# Fitting a minibinder to a Trm112 family protein

A tryptophan, with its broad, flat ring, sits in a short helix near the amino terminus of the target, a Trm112 family protein from Candidatus Marsarchaeota group 2. That helix and several loops form the site for a 70-residue minibinder. Every structure and every effect on binding described here is predicted by computation, not measured.

Target sequence: MKQWLMDILQCPICRNDKLSLRTIEVNGEEIMWGVILCDACKRWFPIINSIPHMLPDEFRKNEDKEFAERVSKLLKGITLELRPPRYKISDDIR

Starting binder: QSLSEIFFSILWSKEREDKVARRIANDPEKYKEVVEFLKRVLSRTFSDEEVTEAVEEFIELLKEELRESQ

In silico complex, binder last:
Amino acid sequence: MKQWLMDILQCPICRNDKLSLRTIEVNGEEIMWGVILCDACKRWFPIINSIPHMLPDEFRKNEDKEFAERVSKLLKGITLELRPPRYKISDDIR
Amino acid sequence: QSLSEIFFSILWSKEREDKVARRIANDPEKYKEVVEFLKRVLSRTFSDEEVTEAVEEFIELLKEELRESQ
């Protein structure tokens, strides 16, 4: 996913445009792995192999579990929940 | 909920219509990137035919927005 696309995306759940990005792997302007976070409704959306999985809850797939486990090991202070797919941030991420 | 509604929920809102149109309307490289992005996001869940139809509908809405902004 190209980083500039963050300028035009909105949350598919609440339509809010206050999105945050946490990158795990980038290649130039391409985000290969990361997580998109909605600051309003606290939903999260994985970026896997450069593809953001920005779909409503009914289209979320079983790979969310593996992604959430991987993120808890790689990104400090972020916990990804599954049902519903919400996130929590620890105060020590500064 | 239709495929078109899902597409437009990611990119399209009343408050952001002109932001999307301005960012891609006169920039062919960004236009291609947005179209490719939509195809990639939806191809995980929907058939190629469904994705093609939704991309065509997005293109038509973008054309309408450009006509209204001119």

The binder's first helix runs along the target loop containing Gln10 and Pro12. Its second and third helices meet target Trp4, and the third continues past target Pro52 into a loop beside target Phe59. All swaps are in the binder, and each mutant is compared with the parent sequence, the best design up to that point.

## The first helix and the target's Gln10 loop

The mutant Trp12Tyr/Ser13Arg ranks about level with the parent sequence. Binder Trp12 used its backbone to hydrogen-bond to target Gln10, whereas the tyrosine pairs backbones with target Ile8 and rests against target Asp17. The arginine only grazes target Gln10, giving up the serine's hydrogen bond, and binder Arg16 loses its bonds to target Asp7 and Ile8. Gains and losses appear to cancel, and the parent sequence stays.

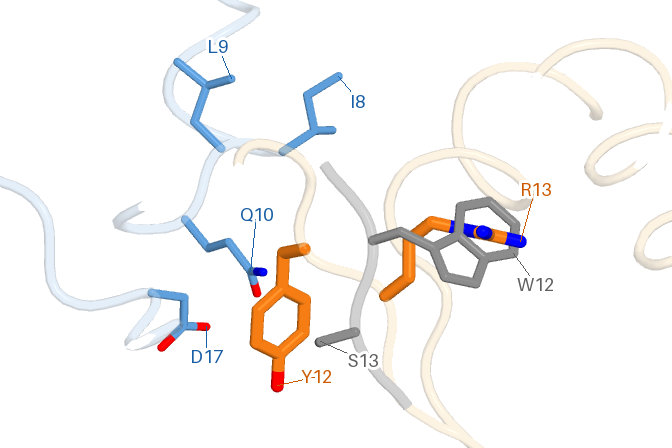
Trp12Tyr/Ser13Arg near target Ile8, Gln10 and Asp17, with the old binder laid onto the new pose, old side chains gray, new ones orange and target residues blue. Here and below, any dashes link polar atoms that lie close in one sampled model; the description keeps to bonds found in a majority of the models.

Ile6Gly/Ile10Val/Arg16Lys ranks lower. It yields no reliable model of the complex, so only the old contacts offer clues. Binder Ile6 lay against target Pro56 and Phe59, binder Ile10 against target Pro12 and Met54, and binder Arg16 hydrogen-bonded to the target backbone from Asp7 to Leu9. The swaps remove nonpolar surface, put a flexible glycine in a helix and reduce hydrogen-bonding capacity, any of which could matter.

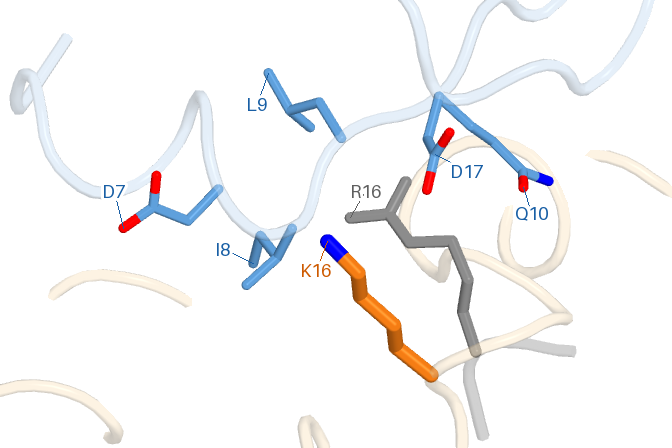
Arg16Lys with target Asp7, Ile8, Leu9, Gln10 and Asp17.

With Ile10Leu/Arg40Gly/Ser43Gly the ranking is essentially unchanged, and the swaps are not kept. The leucine still touches target Pro12 but loses target Met54 and the backbone bond to target Gln10. Binder Ser43 had no lasting contact to lose. Glycine at 40 gives up a salt bridge to target Glu30 and hydrogen bonds to target Asn49 and Ser50. Those bonds seem dispensable, although a new salt bridge from binder Glu33 to target Lys2 may compensate.

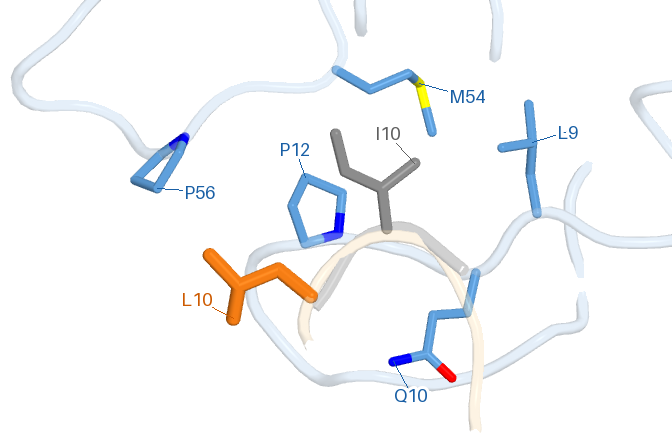
Ile10Leu with target Leu9, Gln10, Pro12 and Met54.

## The third helix and its neighbors

The calculation strongly disfavors Ser9Leu/Val41Phe and cannot place it on the target with confidence. Binder Ser9 made a backbone hydrogen bond to target Gln10, and binder Val41 sat against target Pro52. Both replacements are larger, so crowding at either site is a plausible cause.

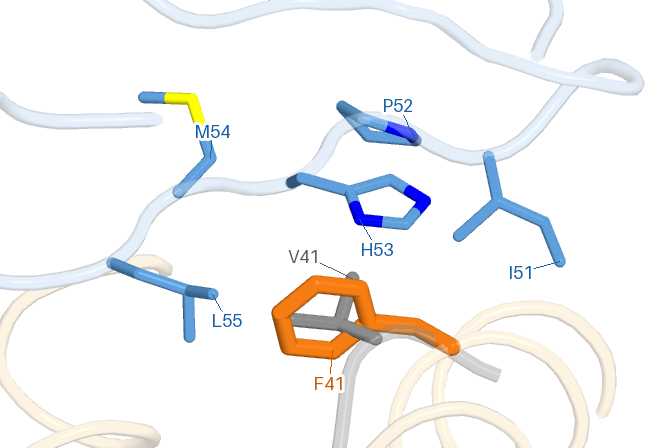
Val41Phe beside the target stretch from Ile51 to Leu55.

Arg40His/Thr45Glu ranks lower, also without a dependable pose. Histidine lacks the reach and steady charge that let binder Arg40 pair with target Glu30, yet a mutant with glycine here held its rank. Suspicion therefore also falls on the glutamate, which puts a charge where binder Thr45 met the nonpolar ring of target Phe59.

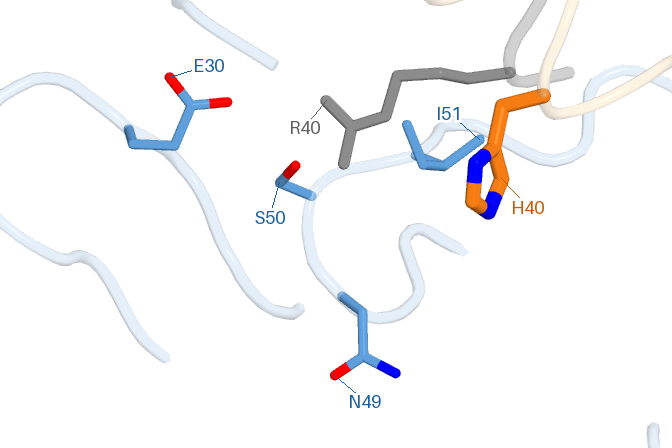
Arg40His with target Glu30, Asn49, Ser50 and Ile51.

Glu15Leu/Val20Ala/Val41Met ranks higher and becomes the parent sequence. Binder Glu15 had no stable contact, but the leucine reaches target Ile8, while shortening binder Val20 removes only a faint touch on that residue. At 41, valine's contact with target Pro52 gives way to methionine's with target His53 and Met54. A long, flexible side chain may follow this loop better than a branched or rigid one. Binder Lys14 also takes up target Ile8 and a salt bridge with target Asp17, as binder Arg16 lets go of Ile8, so no single swap can claim the gain.

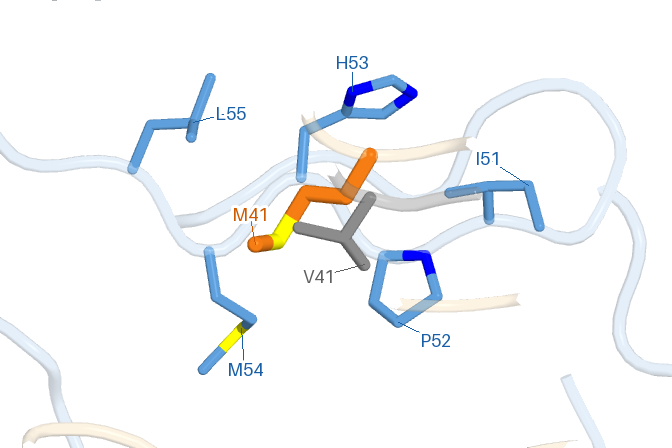
Val41Met with target Pro52, His53, Met54 and Leu55.

The single swap Phe37Ala is disfavored by the calculation. The binder's phenyl ring lay against target Leu5, Leu9 and Pro52, and alanine holds none of them. Contacts from the binder's first helix to target Pro12 and Ile8 also disappear, suggesting that the ring both fills a nonpolar hollow and steadies the wider interface.

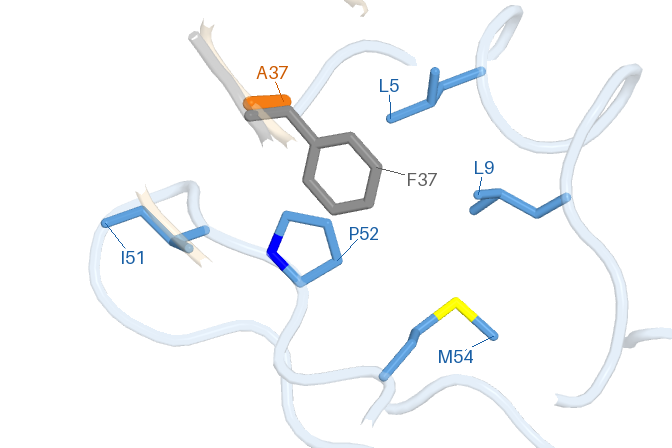
Phe37Ala with target Leu5, Leu9 and Pro52.

Lys30Asp also ranks below the parent sequence. Both side chains touch target Trp4, but lysine offers a long hydrocarbon stem and a positive charge, which generally suit an aromatic ring better than a short carboxylate does. Binder Glu33, one turn away, loses its salt bridge to target Lys2, perhaps disturbed by the added negative charge.

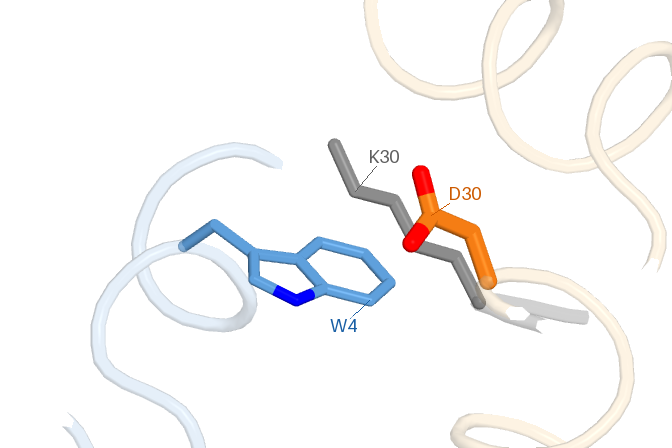
Lys30Asp beside target Trp4.

## Packing along the helices and the adjoining loop

The calculation favors Ile10Leu/Ser13Asp, and both swaps are carried forward. Leucine preserves the isoleucine's backbone bond to target Gln10 and its packing with target Pro12 and Met54, and adds target Leu9. Aspartate, like serine, only brushes target Gln10, but it also comes near target Arg15, whose opposite charge may attract it. The leucine appeared earlier in a mutant of unchanged rank, but with different partners, so the credit cannot be divided.

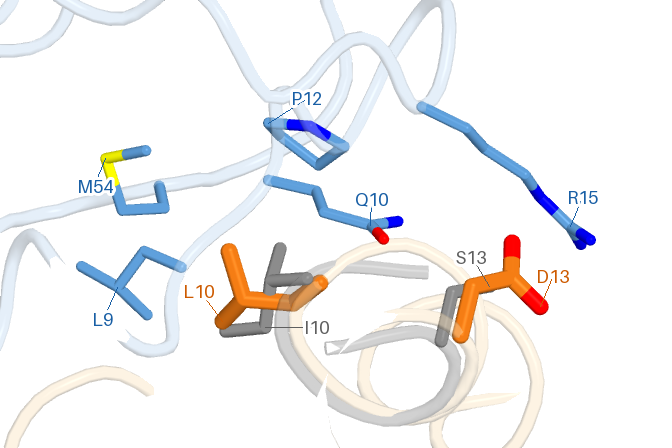
Ile10Leu/Ser13Asp with target Leu9, Gln10, Pro12, Arg15 and Met54.

Ile6Phe/Phe37Thr/Met41Thr falls far down the ranking, and no convincing complex emerges. Small, polar threonines replace the binder ring that covered target Leu5, Leu9 and Pro52 and the methionine that lay along target His53, Met54 and Leu55. That loss of nonpolar surface is a likely cause, consistent with Phe37Ala, though the larger residue at 6 might also crowd target Pro56 and Phe59.

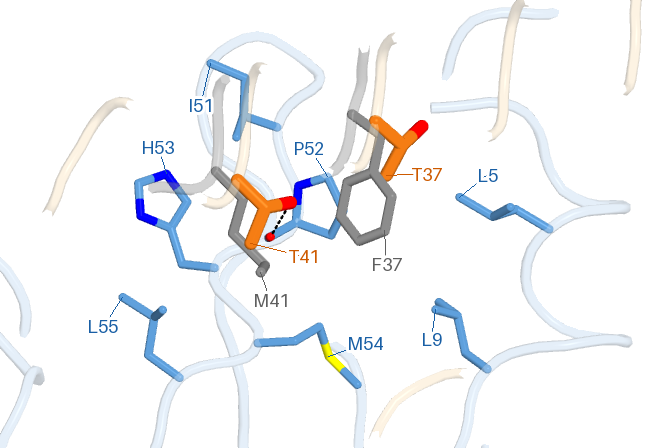
Phe37Thr/Met41Thr with target Leu5, Leu9 and the stretch from Ile51 to Leu55.

Leu11Val ranks lower. Binder Leu11 packed against target Ile8, whereas valine makes only glancing contact with target Ile8 and Leu9. Valine is one carbon shorter and less comfortable in a helix, so it probably offers too little reach despite being nonpolar.

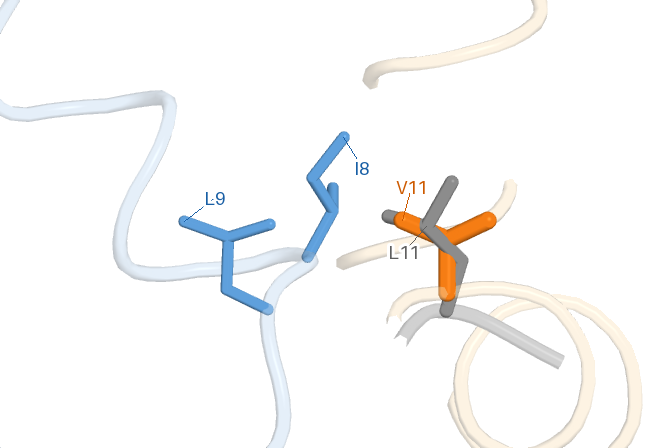
Leu11Val with target Ile8 and Leu9.

Arg44Ile/Phe46Leu is disfavored. Isoleucine keeps the backbone bond to target Lys61, removes a positive charge near that lysine and packs against target Ile51 and His53, all of which looks helpful. However, leucine at 46 loses target Phe59, and binder Ser9 comes away from target Gln10 and Pro12. The contacts leave the cause uncertain.

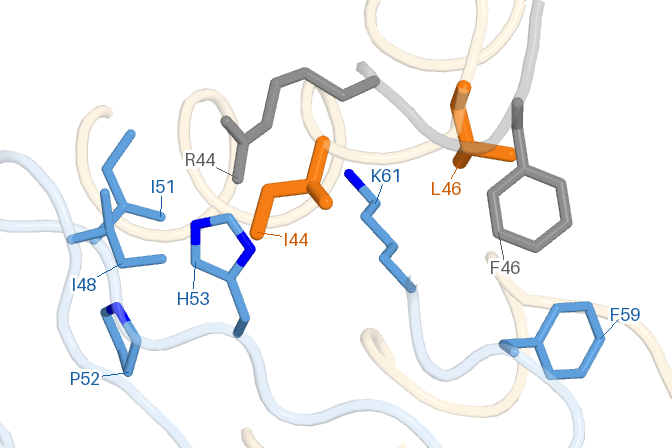
Arg44Ile/Phe46Leu with target Ile51, His53, Phe59 and Lys61.

## Around target Gln10 and Asp17

Ser9Leu/Asp13Leu/Lys14Met ranks much lower. Binder Ser9 had hydrogen-bonded to target Gln10 and Arg15, and binder Lys14 had touched target Asp7, Ile8 and Gln10 while forming a salt bridge with target Asp17. In the mutant the binder shifts: its Leu9 has no lasting partner, its Leu13 meets target Pro12 and Arg15, and its Met14 moves to target Met54. The polar side chains may have held the helix in register, which interchangeable nonpolar contacts do less well.

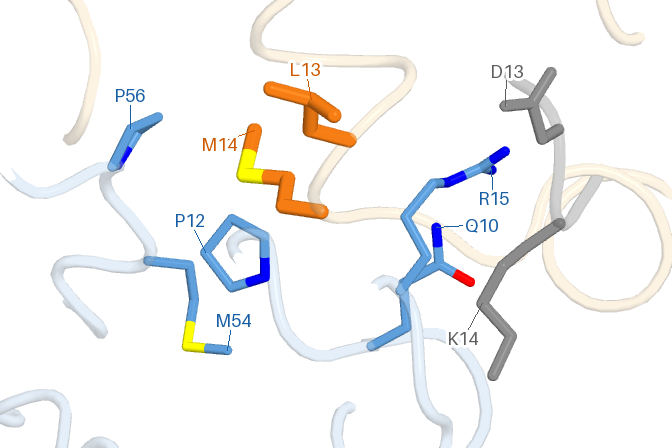
Asp13Leu/Lys14Met with target Gln10, Pro12, Arg15 and Met54, the old binder laid onto the new pose.

The calculation disfavors Lys14Ser/Phe37Ile. Serine touches target Ile8 and hydrogen-bonds to its backbone but cannot replace the salt bridge to target Asp17. Isoleucine retains target Leu5 and Pro52 but misses target Leu9. The binder's second helix also loses contacts with target Trp4, Asp7 and Ile8, and either shortened side chain could be responsible.

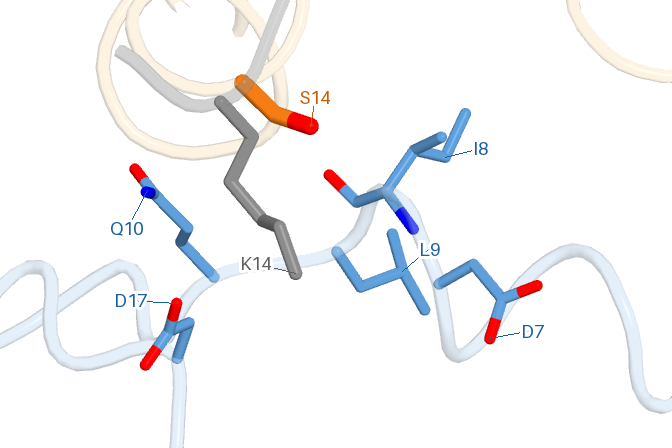
Lys14Ser with target Asp7, Ile8, Gln10 and Asp17.

A large drop in rank follows Leu11Phe/Lys14Ser. The phenylalanine fails to keep the leucine's contact with target Ile8, while the serine, lacking the bridge to target Asp17, ends up against target Met54 and pairs backbones with target Gln10. Taken with Leu11Val, this suggests that position 11 needs a particular shape, although the missing lysine confounds the comparison.

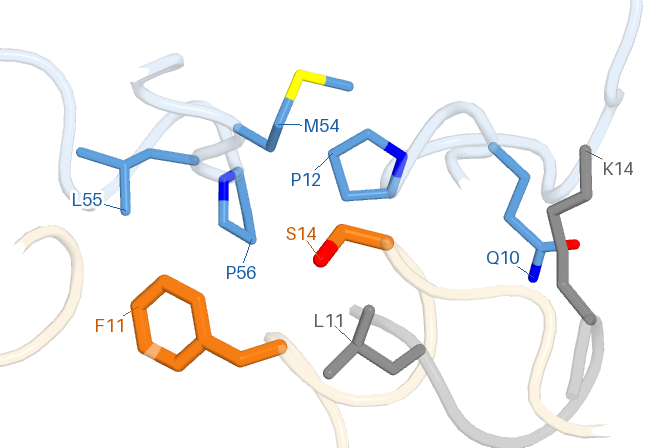
Leu11Phe/Lys14Ser with target Gln10, Pro12 and Met54, the old binder laid onto the new pose.

Asp13Lys/Lys14Ala, which moves the lysine back one position, ranks lower. The new lysine takes over contacts with target Asp7, Ile8 and Gln10, and the alanine touches target Ile8. Neither reaches target Asp17, and the binder's second helix again loses contacts. The position of the charge appears to matter as well as its presence.

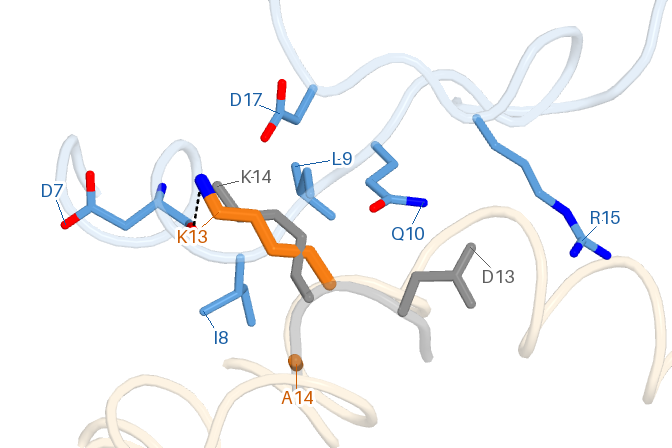
Asp13Lys/Lys14Ala with target Asp7, Ile8, Gln10, Arg15 and Asp17.

## Target Phe59 and Arg15

Lys19Arg/Phe46Tyr is favored by the calculation and becomes the parent sequence. Neither lysine nor arginine at 19 holds a steady target contact, and the tyrosine loses the phenylalanine's contact with target Phe59. Elsewhere, binder Asp13 gains hydrogen bonds to target Gln10 as binder Lys14 loosens there. The swapped residues' own contacts do not explain the gain, but they suggest that touching target Phe59 from position 46 is not essential.

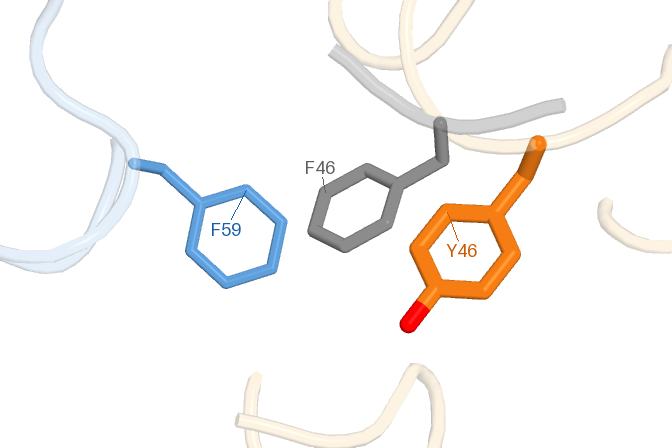
Phe46Tyr and target Phe59.

Asp13Lys alone ranks lower. In this parent sequence the aspartate hydrogen-bonds to target Gln10 and forms a salt bridge with target Arg15, while lysine merely skims both. Lost bonds and like-charge repulsion are the probable reasons. Arginine here made little difference in Trp12Tyr/Ser13Arg, but it replaced a serine, with no salt bridge to lose.

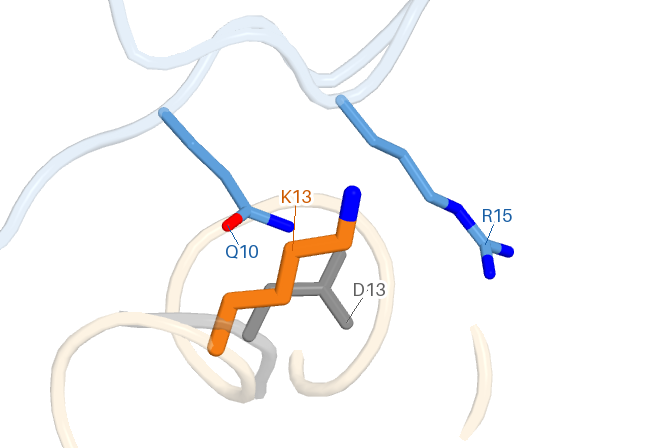
Asp13Lys with target Gln10 and Arg15.

Thr45Leu ranks higher and is retained. Both residues pack against target Phe59, so the partner is unchanged. Leucine presumably covers the ring with more nonpolar surface and no hydroxyl to bury, a reading that also fits the lower rank of the mutant with glutamate here.

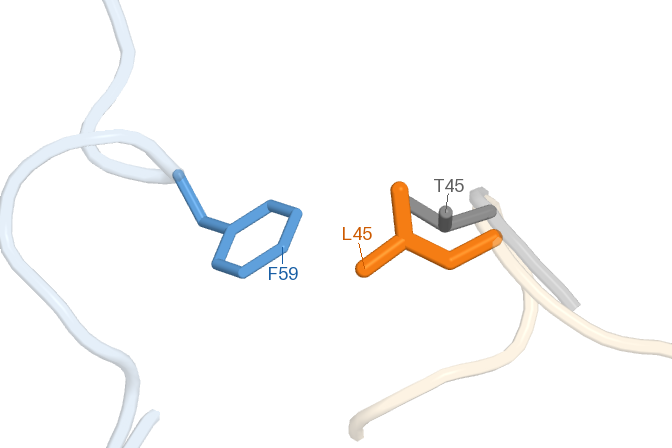
Thr45Leu beside target Phe59.

## What the target wants from a binder

The best design carries Ile10Leu/Ser13Asp/Glu15Leu/Lys19Arg/Val20Ala/Val41Met/Thr45Leu/Phe46Tyr. It ranks far above the starting binder, and its interface is predicted with confidence.

Final binder: QSLSEIFFSLLWDKLREDRAARRIANDPEKYKEVVEFLKRMLSRLYSDEEVTEAVEEFIELLKEELRESQ

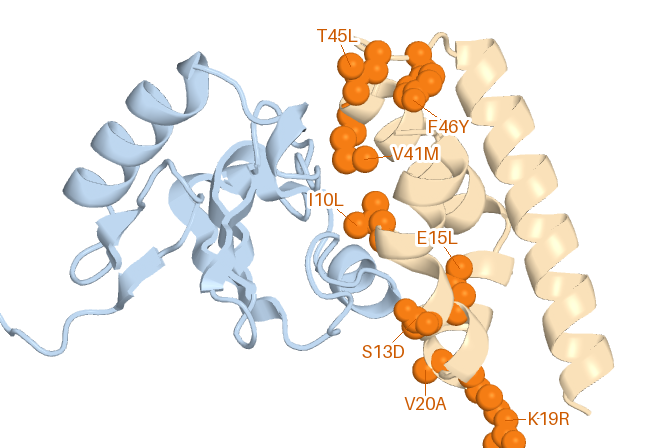
The whole final complex, with the target pale blue, the binder pale orange and the side chains that differ from the start as orange spheres.

The predictions favor well-fitted nonpolar side chains across the site. Single swaps support binder Phe37 against target Leu5, Leu9 and Pro52, binder Leu11 against target Ile8, and binder Leu45 against target Phe59. Combined swaps suggest binder Leu10 by target Pro12 and Met54, and a flexible binder Met41 along target His53 to Leu55. Target Trp4 is enclosed by binder Ile24, Lys30, Glu33 and Val34, with lysine preferred to aspartate at 30.

Around target Gln10, the predictions favor backbone hydrogen bonds flanked by matched charges: binder Asp13 facing target Arg15 and, on evidence from combined swaps, binder Lys14 facing target Asp17. A small serine seems to suit binder position 9.

The binder changes to avoid, on these predictions, are shrinking 11 or 37, putting lysine in place of Asp13 and making 30 acidic. Less certainly, the calculation also disfavors removing Lys14, leucine at 9, phenylalanine at 11 or 41, threonine at 41 and glutamate at 45.